Side-chain preferences of a minibinder against a Lactobacillaceae bacteriocin immunity protein

The surface that the binder covers is a largely helical face of a bacteriocin immunity protein from Lactobacillaceae. It mixes leucine and methionine with lysines and other polar residues, and it includes a loop bearing a tyrosine. The binder, a helical protein of 79 residues, lays its second helix along this face, with further starting contacts from its first and third helices.

Target sequence: MDHGHKDLSTISTLISELPKTKKFKEESDFKALYLYLKNELQGDYIPVIINNMAKKISSYLMTHNYSAPKELLDLQKELLKLNTKQNSLRHLPFLFNIY

Starting binder sequence: MSKLERQIIKTYFETKAMVKEVKGKNDMLEETFEVLALDVLFLLLDVQGGAVDAKEGKQNLKNIKKMAKALMKKWAEMQ

This is the structural model for those sequences.
Amino acid sequence: MDHGHKDLSTISTLISELPKTKKFKEESDFKALYLYLKNELQGDYIPVIINNMAKKISSYLMTHNYSAPKELLDLQKELLKLNTKQNSLRHLPFLFNIY
Amino acid sequence: MSKLERQIIKTYFETKAMVKEVKGKNDMLEETFEVLALDVLFLLLDVQGGAVDAKEGKQNLKNIKKMAKALMKKWAEMQ
């Protein structure tokens, strides 16, 4: 069973919470981030969509001292967890044991 | 394993230790450190895979360490 549509639907729901935040009303960079994320939902390949969104949000957080609404942190947490599954990071504890 | 990769791994463990430290005490800081730790992990993969060269990797790690220090200071001030 392919859960790709379910993952993207979950992400779409989380993105829809961003316009409800005070930051969305007050900061043009945050509005621009939202528009980028919404546009990425139109893409064809889910792993690329997830990676692009996660990298864009990481860049935003880095330039804003990781000061962001809970809604954005929730979204990034989900995106990075999905990205981990795609990059086979399940073996991460084993990698660190080798180190 | 390169010196840069070892430094990124050390930073990952330091960030994960902060997740455990703040767990149950400050939900926003806990989630912030969780997200930061995941960002550090993906930096490691980008460096290992060649998507980020050593110069860019060092700069990204420097920025991450700056943010981690700021968050740790914020936590210490709350104690």
């Amino acid at each position: 069973m392919d859960h790709g549509h379910k993952d993207l639907s979950t992400i779409s729901t989380l993105i829809s919470e961003l316009p409800k935040t005070k930051k969305f009303k007050e900061e043009s960079d945050f509005k621009a981030l939202y528009l980028y994320l919404k546009n990425e939902l139109q893409g064809d390949y889910i792993p690329v969509i997830i990676n692009n969104m996660a990298k864009k949000i990481s860049s935003y957080l880095m330039t804003h001292n990781y000061s962001a609404p809970k809604e954005l942190l929730d979204l990034q947490k989900e995106l990075l967890k999905l990205n981990t599954k795609q990059n086979s990071l399940r073996h991460l504890p084993f990698l660190f044991n080798i180190y | 394993m390169s010196k840069l990769e070892r430094q990124i791994i050390k930073t990952y463990f330091e960030t994960k230790a902060m997740v455990k430290e703040v767990k149950g005490k400050n939900d926003m800081l806990e989630e912030t450190f969780e997200v930061l730790a995941l960002d550090v992990l993906f930096l490691l993969l980008d460096v290992q895979g060649g998507a980020v060269d050593a110069k860019e990797g060092k700069q990204n790690l420097k920025n991450i360490k700056k943010m981690a220090k700021a968050l740790m200071k914020k936590w210490a001030e709350m104690q």

All structures and binding effects described here are computed, and none has been measured. Each design adds a mutation to the incumbent, the best binder up to that point, and is compared with it.

1. L36R places arginine in the binder's second helix, where Leu36 rests against the target's Tyr66. Predicted affinity is lower, and the starting sequence remains the incumbent. No reliable bound arrangement emerges, so the new contacts are unknown. A charged group is probably a poor substitute for leucine beside the aromatic ring.

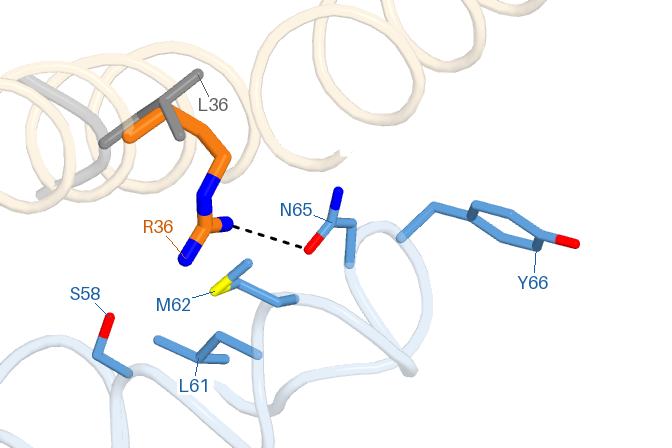
The L36R site, with the old side chain in gray, the new one in orange, and target residues Ser58, Leu61, Met62, Asn65 and Tyr66 in blue. Here and below, any dashes link polar atoms that lie close in one sampled model; only those that persist from model to model count as bonds in the text.

2. R6M changes Arg6, a residue of the binder's first helix with no consistent target contact. The design scores level with the incumbent and is not kept. Met6 also finds no regular partner, which suggests a position outside the working interface. A salt bridge appears elsewhere, between binder Glu31 and target Lys77, without evident benefit.

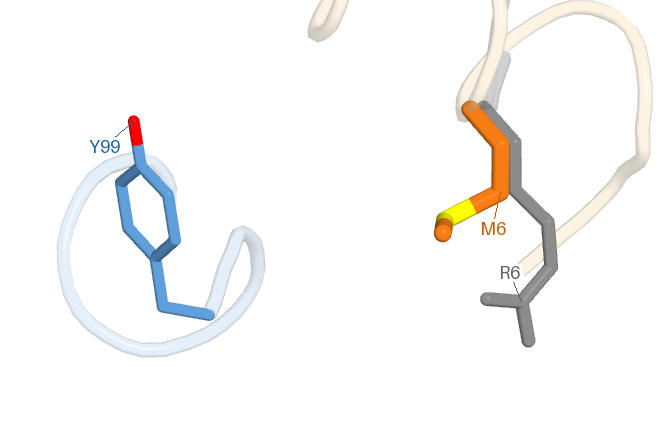
The R6M mutation, shown with target Tyr99.

3. T32Q lengthens the side chain at Thr32 of the binder's second helix, which touches target Tyr66. The design outperforms the starting sequence in silico and becomes the incumbent. Gln32 forms a hydrogen bond to the backbone of Tyr66, and binder Glu31 gains a salt bridge to target Lys77. A longer, flexible side chain may reach the target loop more easily, and glutamine generally suits a helix better than β-branched threonine.

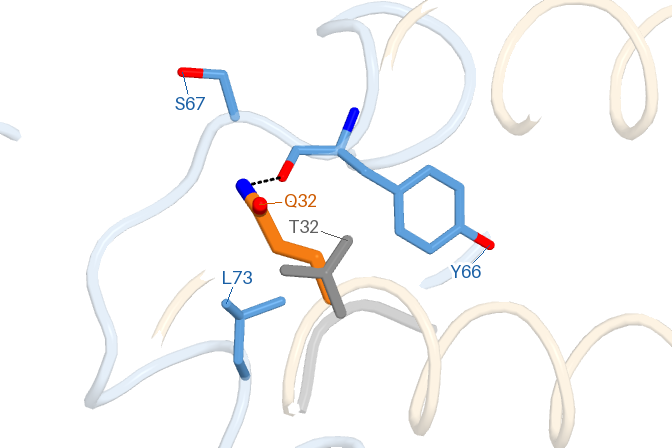
The T32Q mutation beside target Tyr66, Ser67 and Leu73.

4. M28V shortens Met28, which extends from the binder's second helix to lie against target Lys70. The result is a far poorer predicted binder, so methionine stays. The complex cannot be modelled with confidence. Valine may be too short to reach the hydrocarbon stem of the lysine, and its branching may also weaken the helix.

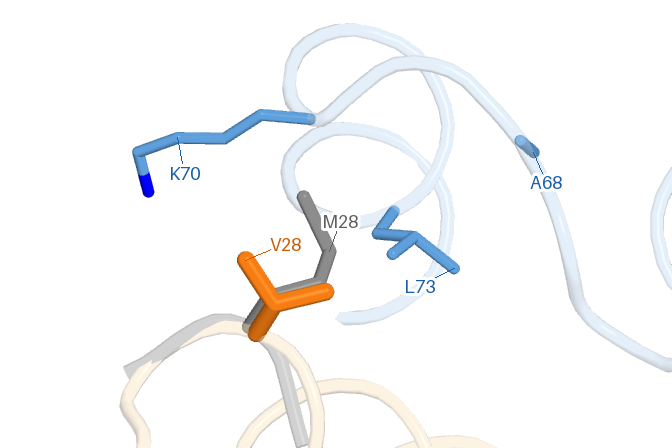
The M28V mutation with target Ala68, Lys70 and Leu73.

5. Q32H substitutes histidine for the binder glutamine that hydrogen-bonds to the backbone of target Tyr66. This design scores far below the incumbent and is discarded. It has no dependable placement on the target, but one plausible explanation is that a rigid imidazole ring fits badly where a flexible chain can adapt to the loop.

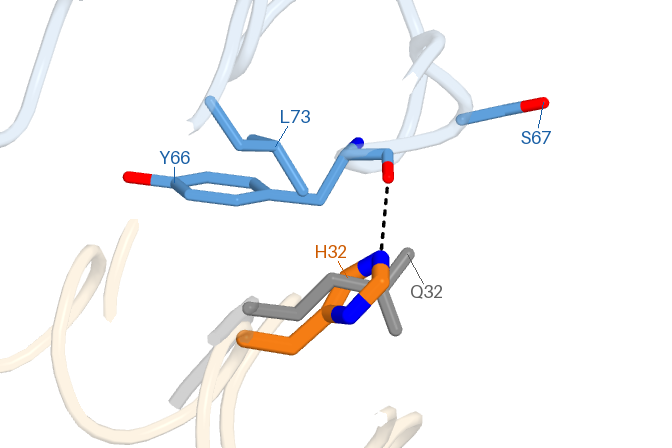
The Q32H mutation with target Tyr66, Ser67 and Leu73.

6. E34P introduces proline at binder Glu34, which lies against target Lys77 and forms a salt bridge with it. Predicted affinity is much lower, and glutamate is retained. No trustworthy complex is obtained. Proline removes both the charge and a backbone hydrogen-bond donor, probably distorting the second helix, so the loss cannot be assigned to the salt bridge alone.

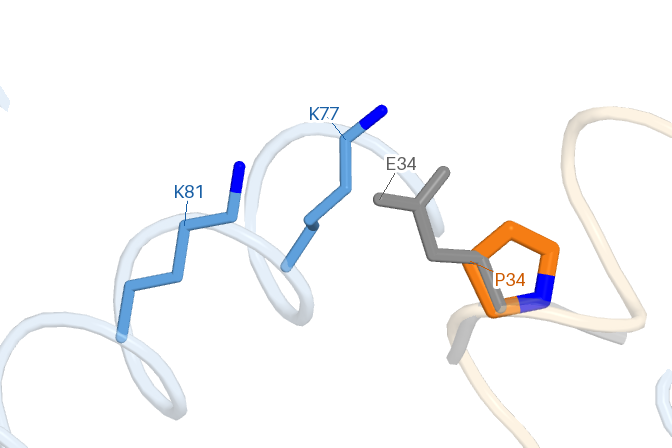
The E34P variant laid onto the earlier design's pose, with target Lys77 and Lys81.

7. L36Y puts an aromatic ring in place of binder Leu36, the neighbour of target Tyr66. The design underperforms severely in silico and is dropped. Its binding geometry is unresolved. Taken with L36R, the result suggests that this site prefers a compact nonpolar side chain to a larger one with a polar tip.

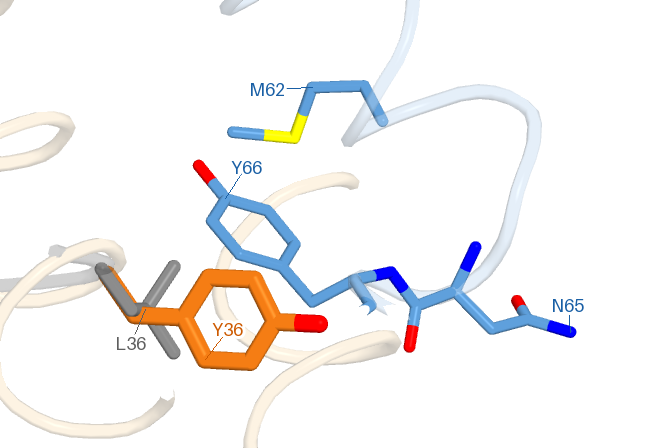
The L36Y variant superimposed on the earlier design's pose, with target Met62, Asn65 and Tyr66.

8. L41W enlarges Leu41 of the binder's second helix, which touches target Leu92 in the starting model but has no persistent contact in the incumbent. Predicted affinity is essentially unchanged, and leucine stays. Trp41 likewise fails to engage the target steadily, so its extra surface probably goes unused.

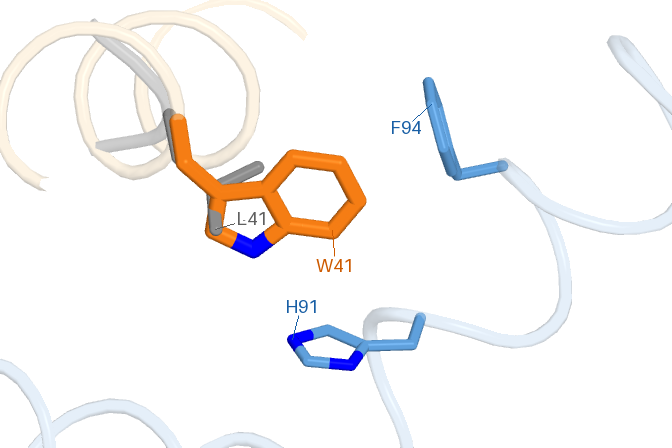
The L41W mutation, shown with target His91 and Phe94.

9. M28Q replaces the binder methionine resting on target Lys70 with a polar residue of similar length. The design scores below the incumbent and is set aside. Gln28 holds no lasting contact, although binder Phe13 now meets target Tyr99. Length alone seems insufficient at position 28, where nonpolar character probably matters too.

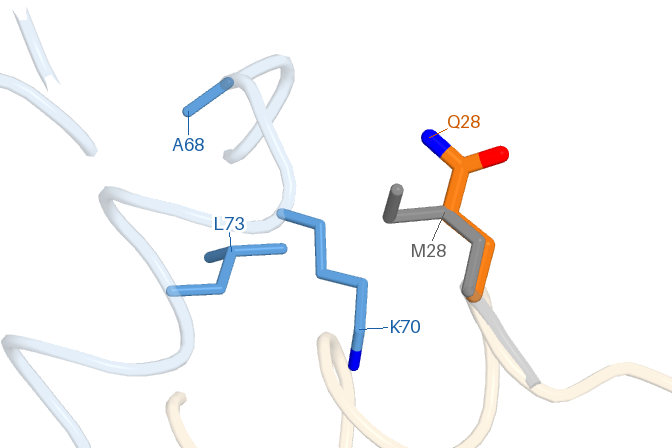
The M28Q mutation with target Ala68, Lys70 and Leu73.

10. E31R reverses a charge in the binder's second helix. Glu31 forms salt bridges with target Lys70 and Lys77, touches Leu73 and Asp74, and hydrogen-bonds to the Asp74 backbone, while sitting near that residue's negative charge. The mutant is a better predicted binder and becomes the incumbent, now T32Q+E31R. Arg31 lies against the target's Lys70, Leu73 and Asp74 and forms a salt bridge with Asp74. Turning repulsion from the aspartate into attraction appears to outweigh both the lost lysine bridges and the new proximity to positively charged Lys70.

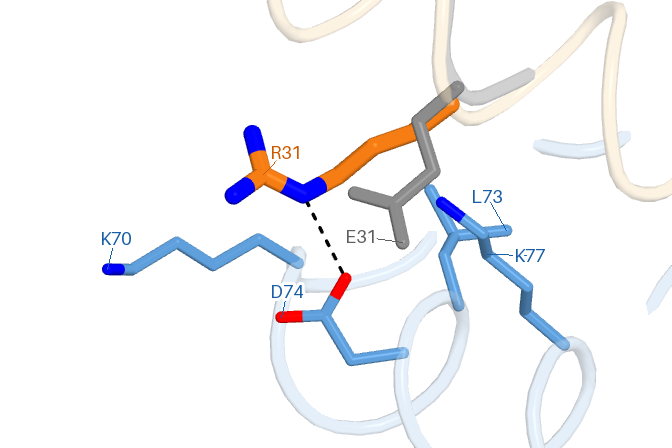
The E31R mutation among target Lys70, Leu73, Asp74 and Lys77.

11. M28Q is now made alongside Arg31, in a binder whose Met28 still leans on target Lys70. Predicted affinity is again lower, and the incumbent stands. This time Gln28 hydrogen-bonds to the backbone of target Ala68, but that bond apparently does not repay the loss of methionine's nonpolar contact.

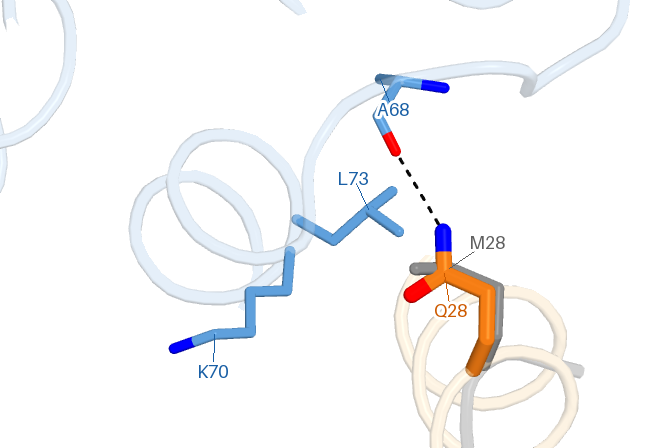
The M28Q mutation, drawn with Ala68, Lys70 and Leu73 of the target.

12. R6K exchanges one positive residue for another at binder Arg6, which still lacks a regular partner on the target. The design performs much like the incumbent in silico and is not adopted. Lys6 is similarly unengaged, and a contact gained between binder Phe13 and target Tyr99 brings no clear advantage. Position 6 appears tolerant of substitution.

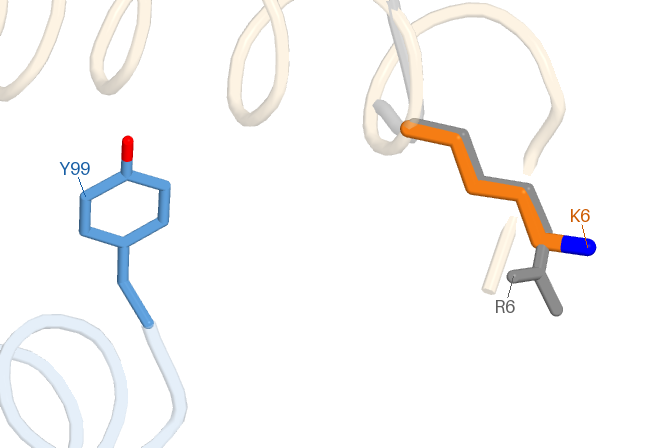
The R6K mutation, shown with target Tyr99.

13. F42Q trades an aromatic ring for an amide in the binder's second helix, where Phe42 contacts target Leu80, Asn83 and Thr84. Predicted affinity is much higher, and T32Q+E31R+F42Q becomes the incumbent. Gln42 keeps the contact with Leu80 and adds a hydrogen bond to Asn83, while binder Leu45 settles against Thr84. This partly polar patch probably suits glutamine because its stem can meet the leucine while its amide pairs with the asparagine. Removing the ring may also let the helices sit closer.

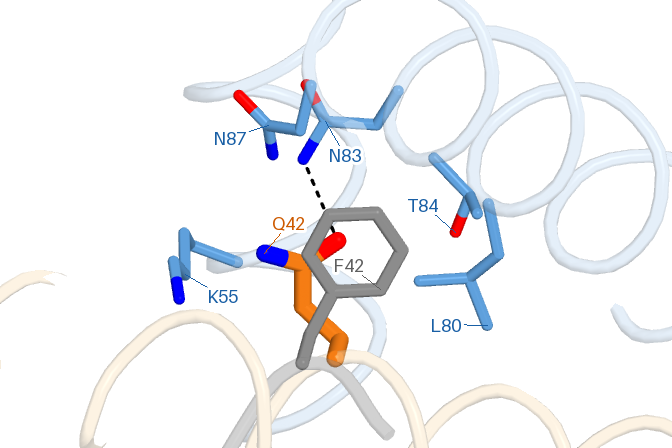
The F42Q mutation with target Lys55, Leu80, Asn83, Thr84 and Asn87.

14. Q32M removes the amide through which binder Gln32 bonds to the backbone of target Tyr66. The design scores about the same as the incumbent, which keeps its place. Met32 lies against Tyr66, while binder Asp39 loses its hydrogen bond to target Gln76 and binder Ile64 loses contact with target Met62. The backbone hydrogen bond thus seems replaceable. What glutamine and methionine share, and threonine and histidine lack, is a long, flexible chain.

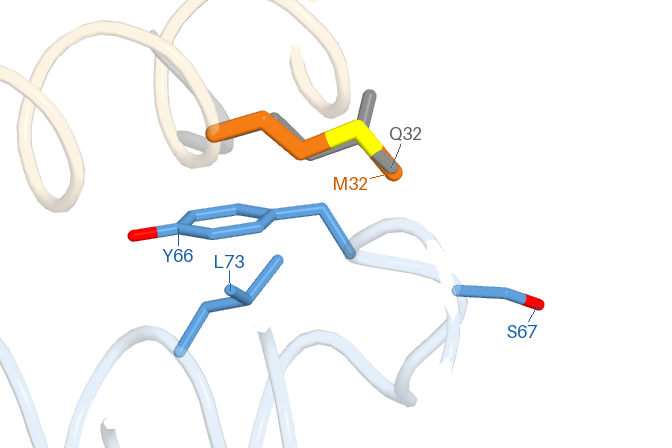
The Q32M mutation beside target Tyr66, Ser67 and Leu73.

15. I9E adds a charge to the binder's first helix. Ile9 touches target Phe96 and Tyr99 in the starting model but has no stable contact in the incumbent. Predicted affinity hardly moves, and the mutation is not carried forward. Glu9 does reach target Phe94, though a glutamate probably gains little from lying against a nonpolar ring.

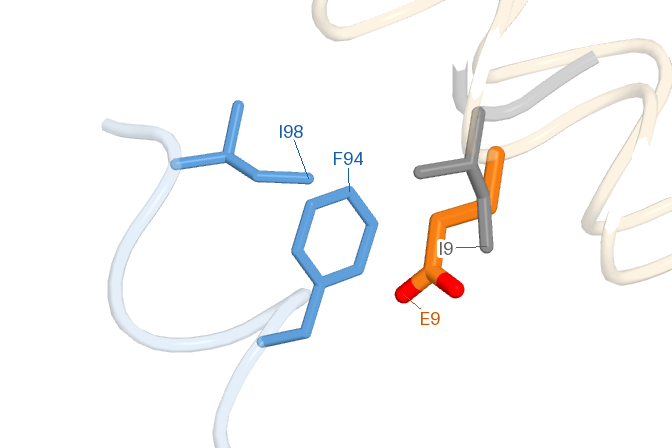
The I9E mutation with target Phe94 and Ile98.

16. L45V trims Leu45, which sits late in the binder's second helix against target Thr84. The result is a comparable predicted binder, so leucine is kept. Val45 touches target Asn87 instead, suggesting that one modest contact can stand in for another at this end of the interface.

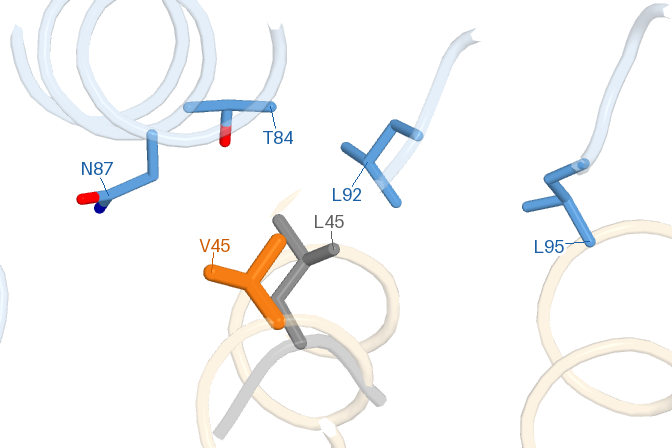
The L45V mutation with target Thr84, Asn87, Leu92 and Leu95.

17. R31W places tryptophan at binder Arg31, which lies along target Lys70, Leu73 and Asp74 and pairs with the aspartate's charge. The design underperforms in silico, and arginine remains. Trp31 touches only Lys70, while binder Met28 and Glu34 lose their close packing with target Lys70 and Lys77, respectively. The cost probably reflects both the missing salt bridge and the disturbance of neighbouring residues by a bulky ring.

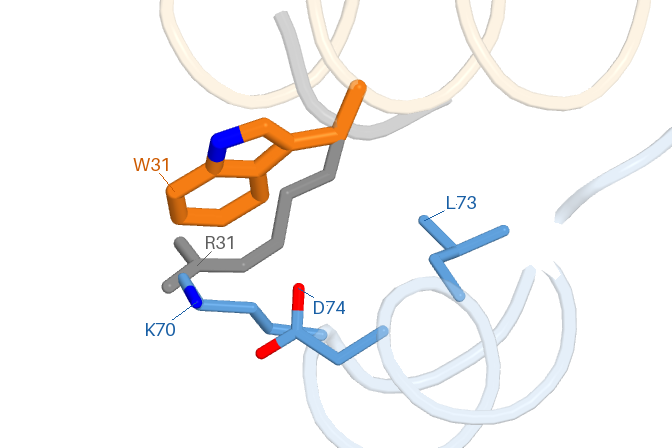
The R31W mutation with target Lys70, Leu73 and Asp74.

The best design overall is T32Q+E31R+F42Q. It is a far better predicted binder than the starting sequence, and its interface is modelled with confidence.

Final binder sequence: MSKLERQIIKTYFETKAMVKEVKGKNDMLERQFEVLALDVLQLLLDVQGGAVDAKEGKQNLKNIKKMAKALMKKWAEMQ

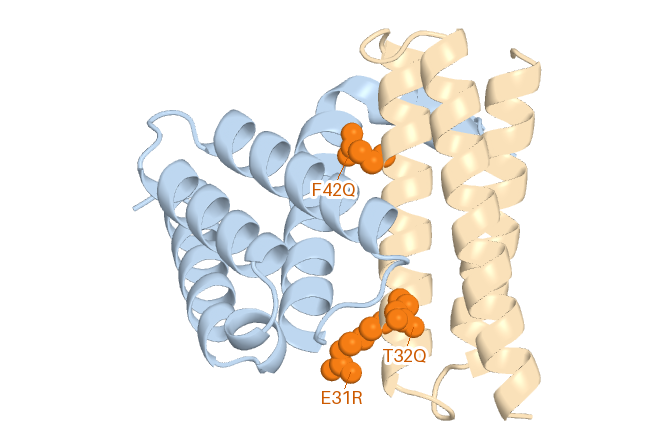
The whole final complex, with the target in pale blue, the binder in pale orange, and the side chains that differ from the start as orange spheres.

The predictions favor an interface carried by the binder's second helix. At one end, they prefer methionine at position 28 against target Lys70, and arginine at 31 to pair with target Asp74. Beside target Tyr66 they favor a long, flexible glutamine or methionine at 32 and a compact leucine at 36. Farther along, the largest predicted gain comes from glutamine at 42, which meets both Leu80 and Asn83 of the target.

Other contacts complete the modelled interface. Binder Glu34 and Asp46 pair with target Lys77 and Lys55, respectively, and binder Asp39 hydrogen-bonds to target Ser58, Tyr66 and Gln76. Binder Val35 and Leu38 cover the target helix between Leu73 and Leu80, while Ile64 and Met67 of the binder's third helix meet target Met62, Asn65 and Tyr66. Of these binder residues only Glu34 is varied, and only to proline, so their individual importance is uncertain. The mutations tried at 6, 9, 41 and 45 make little predicted difference.

The predictions disfavor short or polar replacements at 28, rings at 31 and 32, large polar-tipped residues at 36, and proline within the second helix. They favor side chains matched in reach, charge and polarity to the patch of target that each one faces.